A tyrosine on a β-strand marked the binding site on the target, a nuclear transport factor 2 family protein from an unclassified Ideonella. The site also included hydrophobic side chains on a helix and the glycine-rich stretch that followed it.

Target sequence: MTAGLSLASLPRRFARPLLAACMACLPALAAAATTEEELRAVEDQRQEAIRIQDFATLGRIYAPEFVAVDGSGQVIDRSQLFQVFAKGGSAQKFSTDEIRVLDLGETAVFIGRLVARAPTGVITYSARFSHVFVRRDGHWLCVSGQSTTIPEP

Starting design, a 91-residue minibinder: MSEEEKKEVKDWVKAREIIEEEGASPADPEAVRRALERLKRAFPDASDEELKEFFLDVIEGILLYMVAMGQISKEEARRRLEEIRRKARGQ

Backbone model:
Amino acid sequence: MTAGLSLASLPRRFARPLLAACMACLPALAAAATTEEELRAVEDQRQEAIRIQDFATLGRIYAPEFVAVDGSGQVIDRSQLFQVFAKGGSAQKFSTDEIRVLDLGETAVFIGRLVARAPTGVITYSARFSHVFVRRDGHWLCVSGQSTTIPEP
Amino acid sequence: MSEEEKKEVKDWVKAREIIEEEGASPADPEAVRRALERLKRAFPDASDEELKEFFLDVIEGILLYMVAMGQISKEEARRRLEEIRRKARGQ
Repeated sequence: MTAGLSLASLPRRFARPLLAACMACLPALAAAATTEEELRAVEDQRQEAIRIQDFATLGRIYAPEFVAVDGSGQVIDRSQLFQVFAKGGSAQKFSTDEIRVLDLGETAVFIGRLVARAPTGVITYSARFSHVFVRRDGHWLCVSGQSTTIPEP
Repeated sequence: MSEEEKKEVKDWVKAREIIEEEGASPADPEAVRRALERLKRAFPDASDEELKEFFLDVIEGILLYMVAMGQISKEEARRRLEEIRRKARGQ
């Protein structure tokens, strides 16, 4: 039910131009983040959480039912993935680029290139990966993924 | 997370940074020596044996992560770990 208030019902002496300007501006003032913008932020959070061993944040990113194929071809669940992160996840600094997002509404596929670099800036490892996200309770949860090592040229 | 758990994570992250920065590997004994000396300075209350065990645990974790990333095979990781363990027990 609308507020039941119309411009015609307002006293003229209190209806100075502010009502027209406010009504004209409201629909255009806020732009929601795109799915790509949201998932880029999730990827940044994921990388930082691995680096500092923030498993509370990782637990909010990865769904309890998470299952994926790792870079060695093994099928792993969330507990196994977190064990891998706990043992070695901060040893190399990774970045993610070459991002593509397939937006399916309540599901999205994030594709990126994971890159490790030497202090000299030379790429020492890269892999193409995909993560499948579902929107749940207003945020994105990763439910699956796969990675493939990119061979050196 | 308890205060103890926060300290353990911080120690693990610090050790992995040291090992990565020195490039410690079986093929570079000098890098291993530099890494162990830095670990002794970072954790002065630990015995030399405790530091060796900690170093080996961190190396194992790095190797397992590399397998999960597809950087090396499981067989290669096992071979490298056995080599480092043998050299760390170095008589």

All structures were predicted, and changes in binding were computed from those structures, not measured.

In the starting complex, the binder's first helix placed Arg16 and Glu20 against target Lys87, Gly88 and Ala91. Tyr65, Ala68 and Met69 on its third helix, with the following loop, covered a surface that included target Val84, Phe85, Phe94 and Tyr125. Each trial modified the best design so far, termed the parent sequence, and all substitutions were in the binder.

## Trial 1: Val67Trp + Ala68Ile

On the third helix, Val67 only grazed target Ser72, while Ala68 rested on target Val84 and shared a backbone hydrogen bond with target Gly71. Once Val67Trp + Ala68Ile was introduced, the predicted interaction weakened, and the starting design was kept. The variant could not be placed reliably. Tryptophan's bulk or isoleucine's branching may have disturbed the fit.

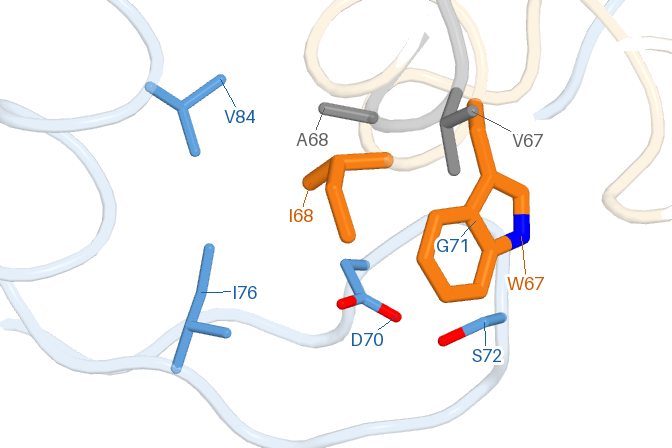
Val67Trp + Ala68Ile near target Gly71, Ser72 and Val84, with old side chains in gray, new ones in orange and target residues in blue. Here and below, any dashes link polar atoms that lie close in one sampled model; a bond that most other predictions lack is treated as absent in the text.

## Trial 2: Tyr65Phe

Binder Tyr65 lay against target Val84, Phe85, Gly88, Gly89 and Phe94. The Tyr65Phe variant had a predicted affinity similar to that of the parent sequence and was not adopted. Phenylalanine touched the same residues, suggesting that the ring mattered more than the hydroxyl.

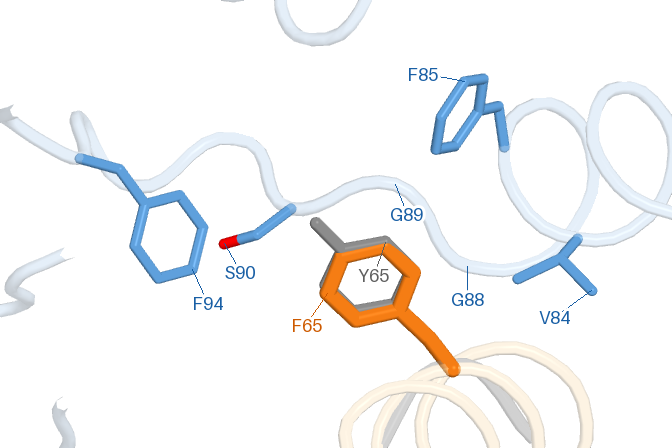
Tyr65Phe among target Val84, Phe85, Gly88, Gly89 and Phe94.

## Trial 3: Arg16Lys

Arg16, on the first helix, hydrogen-bonded to the backbone of target Lys87 and touched target Gly88 and Ala91. Relative to the parent sequence, Arg16Lys raised predicted affinity and was carried forward. Lysine stayed against target Gly88 but bonded to the backbone of target Gly89, and binder Val13 gained contact with target Gln53. The shorter cationic side chain may have fitted the backbone carbonyls of this stretch better.

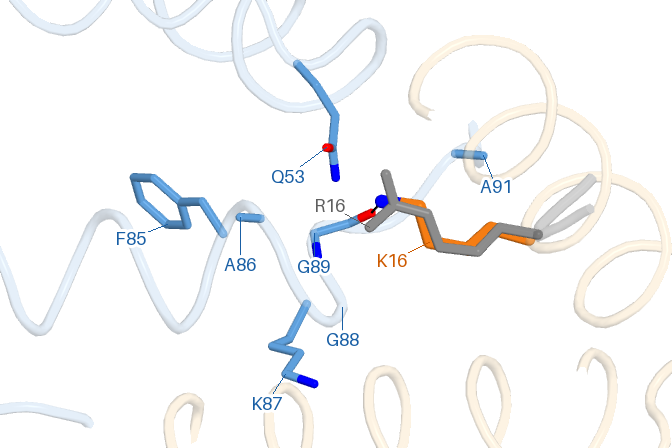
Arg16Lys beside target Lys87, Gly88, Gly89 and Ala91.

## Trial 4: Tyr65Phe + Ala68Phe

Binder Tyr65 covered target Val84, Phe85, Gly88 and Gly89, and Ala68 met target Gly71 and Val84. Tyr65Phe + Ala68Phe left modelled binding about the same, so the parent sequence stood. In a shifted pose, Phe68 kept alanine's contacts and added target Asp70, Ile76 and Leu81. However, Phe65 no longer reached target Phe85, and binder Lys16 left target Gly88. Gains and losses may have cancelled.

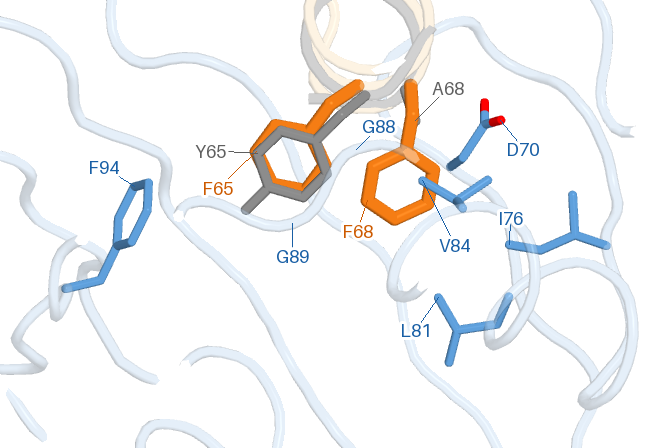
Tyr65Phe + Ala68Phe near target Asp70, Ile76, Leu81 and Val84, with the old binder laid onto the new pose.

## Trial 5: Val9Phe + Tyr65Trp

Val9, on the first helix, touched target Gln53, and Tyr65 sat over target Val84, Phe85, Gly88 and Gly89. With Val9Phe + Tyr65Trp, the binder was expected to bind far less strongly, and the pair was discarded. No dependable complex emerged. Both side chains grew, so crowding at either position was a possible cause.

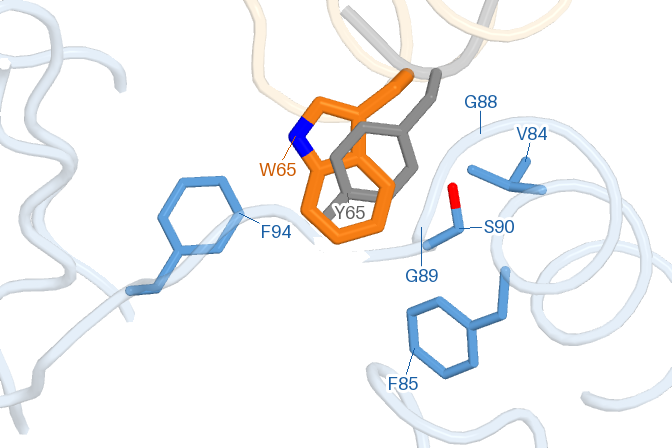
Tyr65Trp with target Val84, Phe85, Gly88, Gly89 and Phe94.

## Trial 6: Val13Gly + Lys74Arg

Binder Val13 contacted target Gln53, and Lys74, on the fourth helix, brushed target Gln74. Predicted binding worsened with Val13Gly + Lys74Arg, and neither was kept. Gly13 had no stable partner, and Arg74 only skimmed target Ser72 and Gln74. The binder moved, gaining some contacts but losing those of its Val9, Trp12 and Lys16 with target Gln53, Lys87 and Gly88, respectively. Removing a side chain may have unseated the first helix.

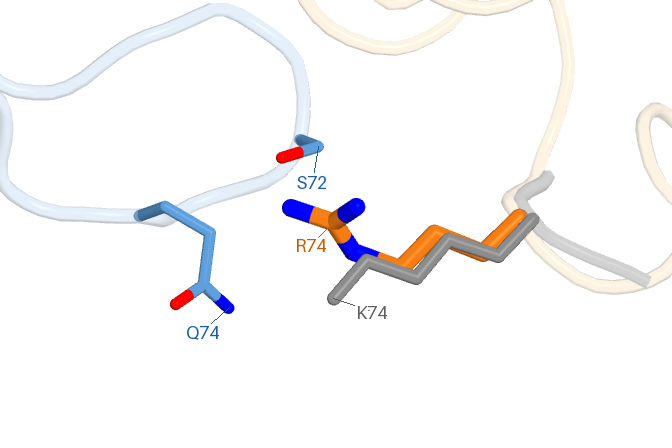
Lys74Arg near target Ser72 and Gln74.

## Trial 7: Glu17Asp

Glu17, on the first helix, made marginal contact with target Ala91. After Glu17Asp was introduced, the computed interaction weakened, and the parent sequence was retained. Aspartate settled against target Ala91 and binder Trp12 against target Lys87, but binder Glu20 lost its hydrogen bonds to target Ser90 and the backbone of target Gln92. Those indirect losses may have outweighed the added packing.

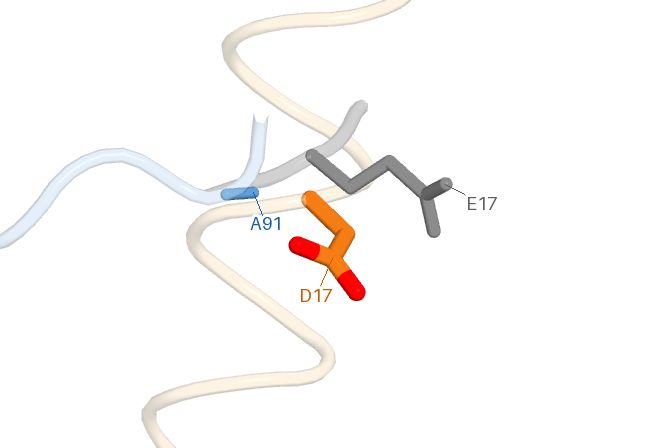
Glu17Asp beside target Ala91.

## Trial 8: Ala68Gly + Gln71Arg

Binder Ala68 met target Gly71 and Val84, while Gln71, in the loop after the third helix, leaned on target Tyr125. Predicted affinity was far lower for Ala68Gly + Gln71Arg, which was dropped. Its placement was too uncertain to assign contacts. Glycine would remove a packing methyl group and could loosen the helix, but arginine might also have contributed.

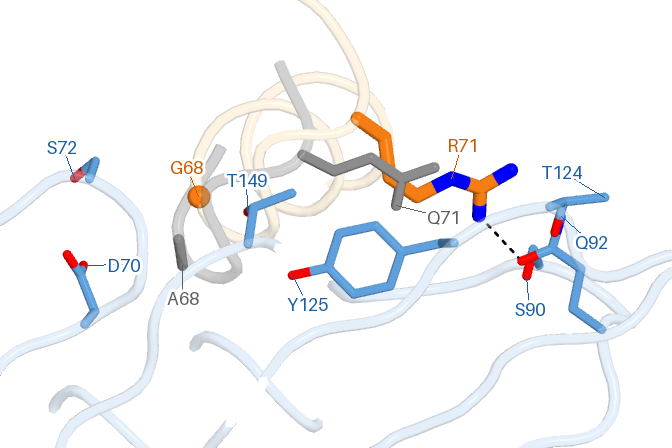
Ala68Gly + Gln71Arg with target Asp70, Gln92, Tyr125 and Thr149.

## Trial 9: Glu20Arg + Gly70Pro

Binder Glu20 hydrogen-bonded to target Ser90 and the target backbone at Ala91 and Gln92. The backbone of binder Gly70, a loop residue, bonded to target Thr149. Against the parent sequence, Glu20Arg + Gly70Pro lowered predicted affinity and was rejected. The pose changed, with Pro70 keeping the backbone bond and touching target Gly71, while Arg20 merely rested on target Ala91. Arginine cannot replace a carboxylate as a hydrogen-bond acceptor, which may explain the decline despite new bonds from binder Lys16.

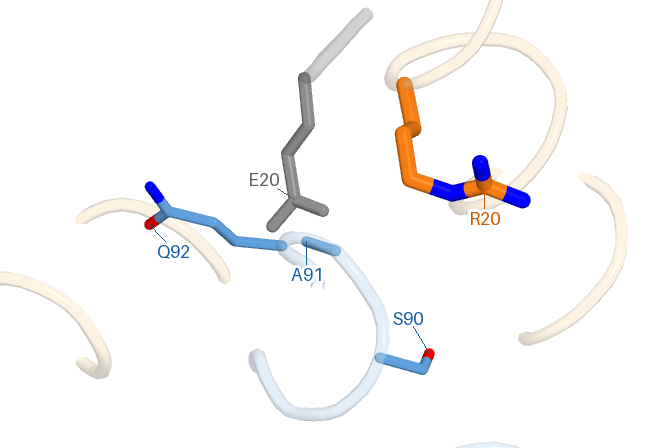
Glu20Arg beside target Ser90, Ala91 and Gln92.

## Trial 10: Lys16Met + Glu17Asp

Binder Lys16 touched target Gly88 and bonded to the backbone of target Gly89, and Glu17 grazed target Ala91. Lys16Met + Glu17Asp severely impaired modelled binding and was not retained. No reliable binding mode was found. Glu17Asp had been unfavorable alone, and the larger decline suggested a further cost from losing lysine's hydrogen-bonding amino group.

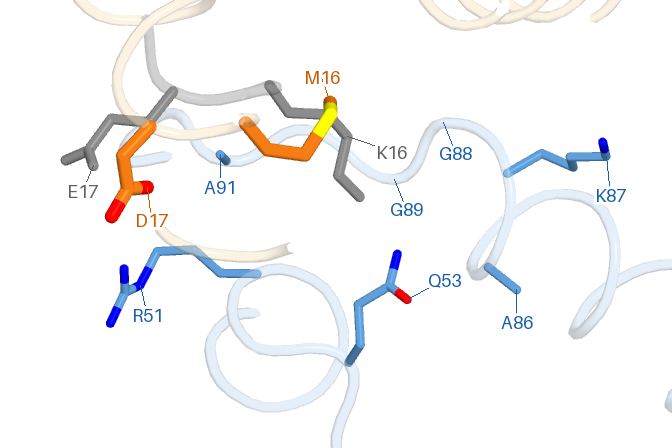
Lys16Met + Glu17Asp, laid onto the earlier design's pose, near target Gly88, Gly89 and Ala91.

## Trial 11: Val13Gln + Ala68Phe

Binder Val13 lay against target Gln53, and Ala68 contacted target Gly71 and Val84. With Val13Gln + Ala68Phe, the design was predicted to bind far more strongly and became the parent sequence. Gln13 hydrogen-bonded to the backbone of target Arg51. Phe68 kept its backbone bond and spread over target Asp70, Ile76, Leu81, Val84 and Phe85.

As the pose adjusted, binder Trp12, Lys16 and Met69 gained contacts with target Lys87, Ala86 and Phe94, respectively, although binder Glu20 lost some of its own. The ring plausibly covered a largely hydrophobic patch beyond alanine's reach. Because Ala68Phe had brought no gain alongside Tyr65Phe, it may have needed Gln13 or Tyr65, and neither substitution could be credited alone.

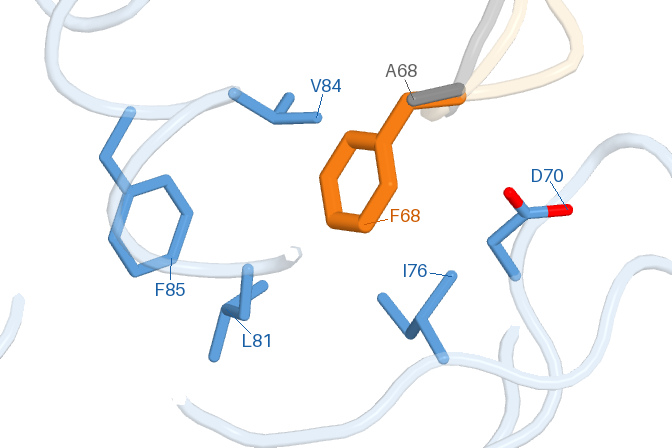
Ala68Phe among target Asp70, Ile76, Leu81, Val84 and Phe85.

## Trial 12: Val9Tyr + Lys74Gln

Binder Val9 touched target Gln53, and binder Lys74 now rested against target Gln74. Computed binding worsened sharply with Val9Tyr + Lys74Gln, leaving the parent sequence in place. Tyr9 added a hydrogen bond to the backbone of target Ile52, but the new glutamine scarcely reached target Gln74. Binder Lys16 and Met69 lost their recent contacts with target Ala86 and Phe94, suggesting that the disturbance spread across the interface.

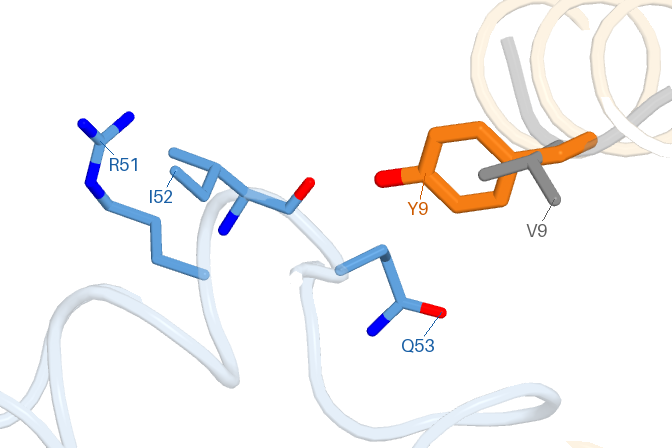
Val9Tyr beside target Arg51, Ile52 and Gln53.

## Trial 13: Gln71Glu + Lys74Phe

Binder Gln71 hydrogen-bonded to target Gln92 and lay on target Tyr125, while Lys74 met target Gln74. Once Gln71Glu + Lys74Phe was introduced, the predicted interaction weakened greatly, and the pair was set aside. No trustworthy pose was available to explain this. Replacing an amide with a carboxylate, or a flexible lysine with a rigid ring, could each have been costly.

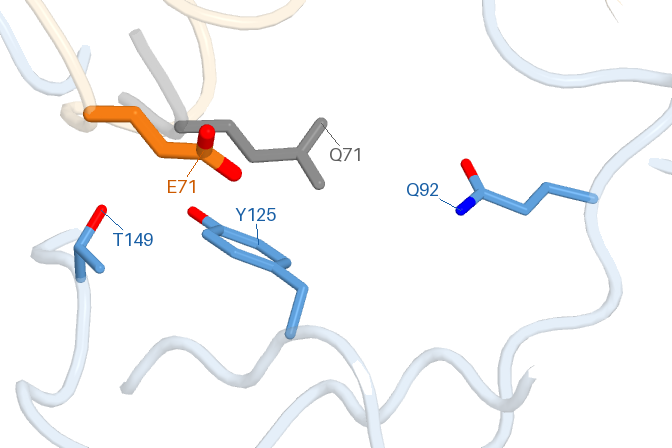
Gln71Glu near target Gln92, Tyr125 and Thr149.

## Trial 14: Val9Leu + Trp12Arg

On the first helix, Val9 contacted target Gln53, and Trp12 lay against target Lys87 and bonded to its backbone. The Val9Leu + Trp12Arg variant had far higher predicted affinity and became the parent sequence. Leu9 reached target Phe55 and Ala86, while Arg12 preserved tryptophan's contacts. Binder Met1 also met target Phe55, and binder Gln13 gained contact with target Gln53 and a bond to the backbone of target Gly89. Leucine's longer reach may have completed a small hydrophobic cluster, although its effect was not separated from arginine's.

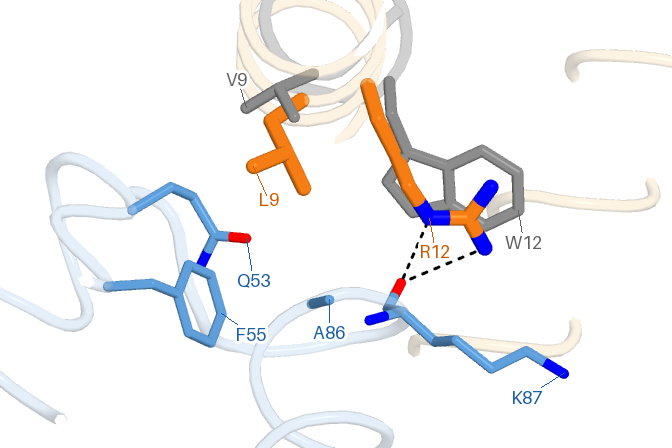
Val9Leu + Trp12Arg with target Gln53, Phe55, Ala86 and Lys87.

## Trial 15: Leu9Glu + Glu17Arg

Binder Leu9 sat against target Phe55 and Ala86, and Glu17 against target Ala91. Compared with the parent sequence, Leu9Glu + Glu17Arg greatly lowered predicted affinity and was discarded. Glu9 and Arg17 only brushed target Gln53 and Ala91, respectively. Binder Met1 left target Phe55, and binder Gln13 lost its bonds to target Gly89 and Ser90. A new salt bridge between binder Asp57 and target Lys87 apparently could not offset these losses.

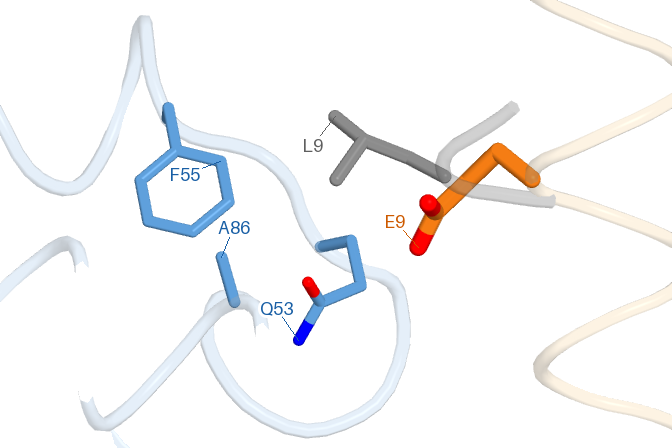
Leu9Glu near target Gln53, Phe55 and Ala86.

## Trial 16: Leu9Glu + Gln13Arg

Binder Leu9 contacted target Phe55 and Ala86, while Gln13 bonded to the target backbone at Arg51, Gly89 and Ser90. Leu9Glu + Gln13Arg strongly impaired modelled binding and was not adopted. Both new side chains made only glancing contacts, and binder Lys16 lost a bond to the backbone of target Phe85. Glutamate probably suited the nonpolar patch poorly, and arginine may have been too long to reproduce glutamine's bonds.

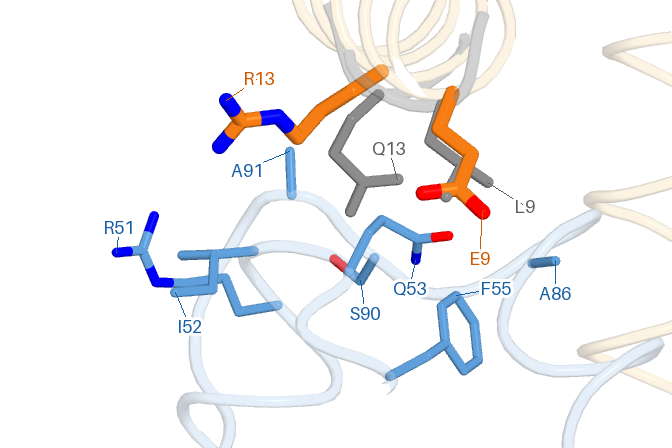
Leu9Glu + Gln13Arg with target Arg51, Gln53, Phe55, Ala86 and Ala91.

## Features favored at this interface

The best design combined Val9Leu + Trp12Arg + Val13Gln + Arg16Lys + Ala68Phe. It was predicted to bind far better than the starting design, and its interface was modelled with confidence.

Final sequence: MSEEEKKELKDRQKAKEIIEEEGASPADPEAVRRALERLKRAFPDASDEELKEFFLDVIEGILLYMVFMGQISKEEARRRLEEIRRKARGQ

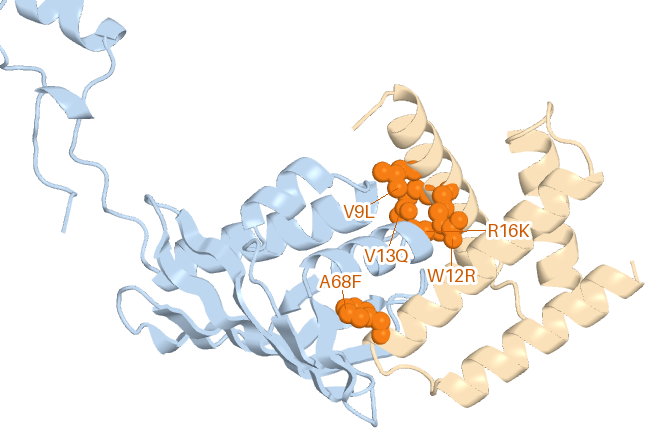
The final complex, with the target in pale blue, the binder in pale orange and side chains that differ from the start as orange spheres.

The predictions favored hydrophobic anchors on both contacting helices. Leucine at binder position 9 met target Phe55 and Ala86, and aromatic rings at positions 65 and 68 covered the surface around target Val84 and Phe85. Next to these, binder Met69 lay on target Phe94 and Tyr125, binder Gln71 also met that tyrosine, and the binder backbone at positions 69 and 70 bonded to target Thr149.

Along the target's exposed backbone from Phe85 to Ala91, the predictions favored hydrogen-bonding side chains: arginine at binder position 12, glutamine at 13, lysine at 16 and glutamate at 20. Of the retained substitutions, only Arg16Lys was tested alone.

The predictions disfavored aspartate at binder position 17. On the less certain evidence of paired substitutions, they also argued against aromatic or acidic residues at 9, glycine at 13 or 68, isoleucine at 68, tryptophan at 65 or 67, methionine at 16, arginine at 13 or 20, a charge at 71, and replacement of Lys74.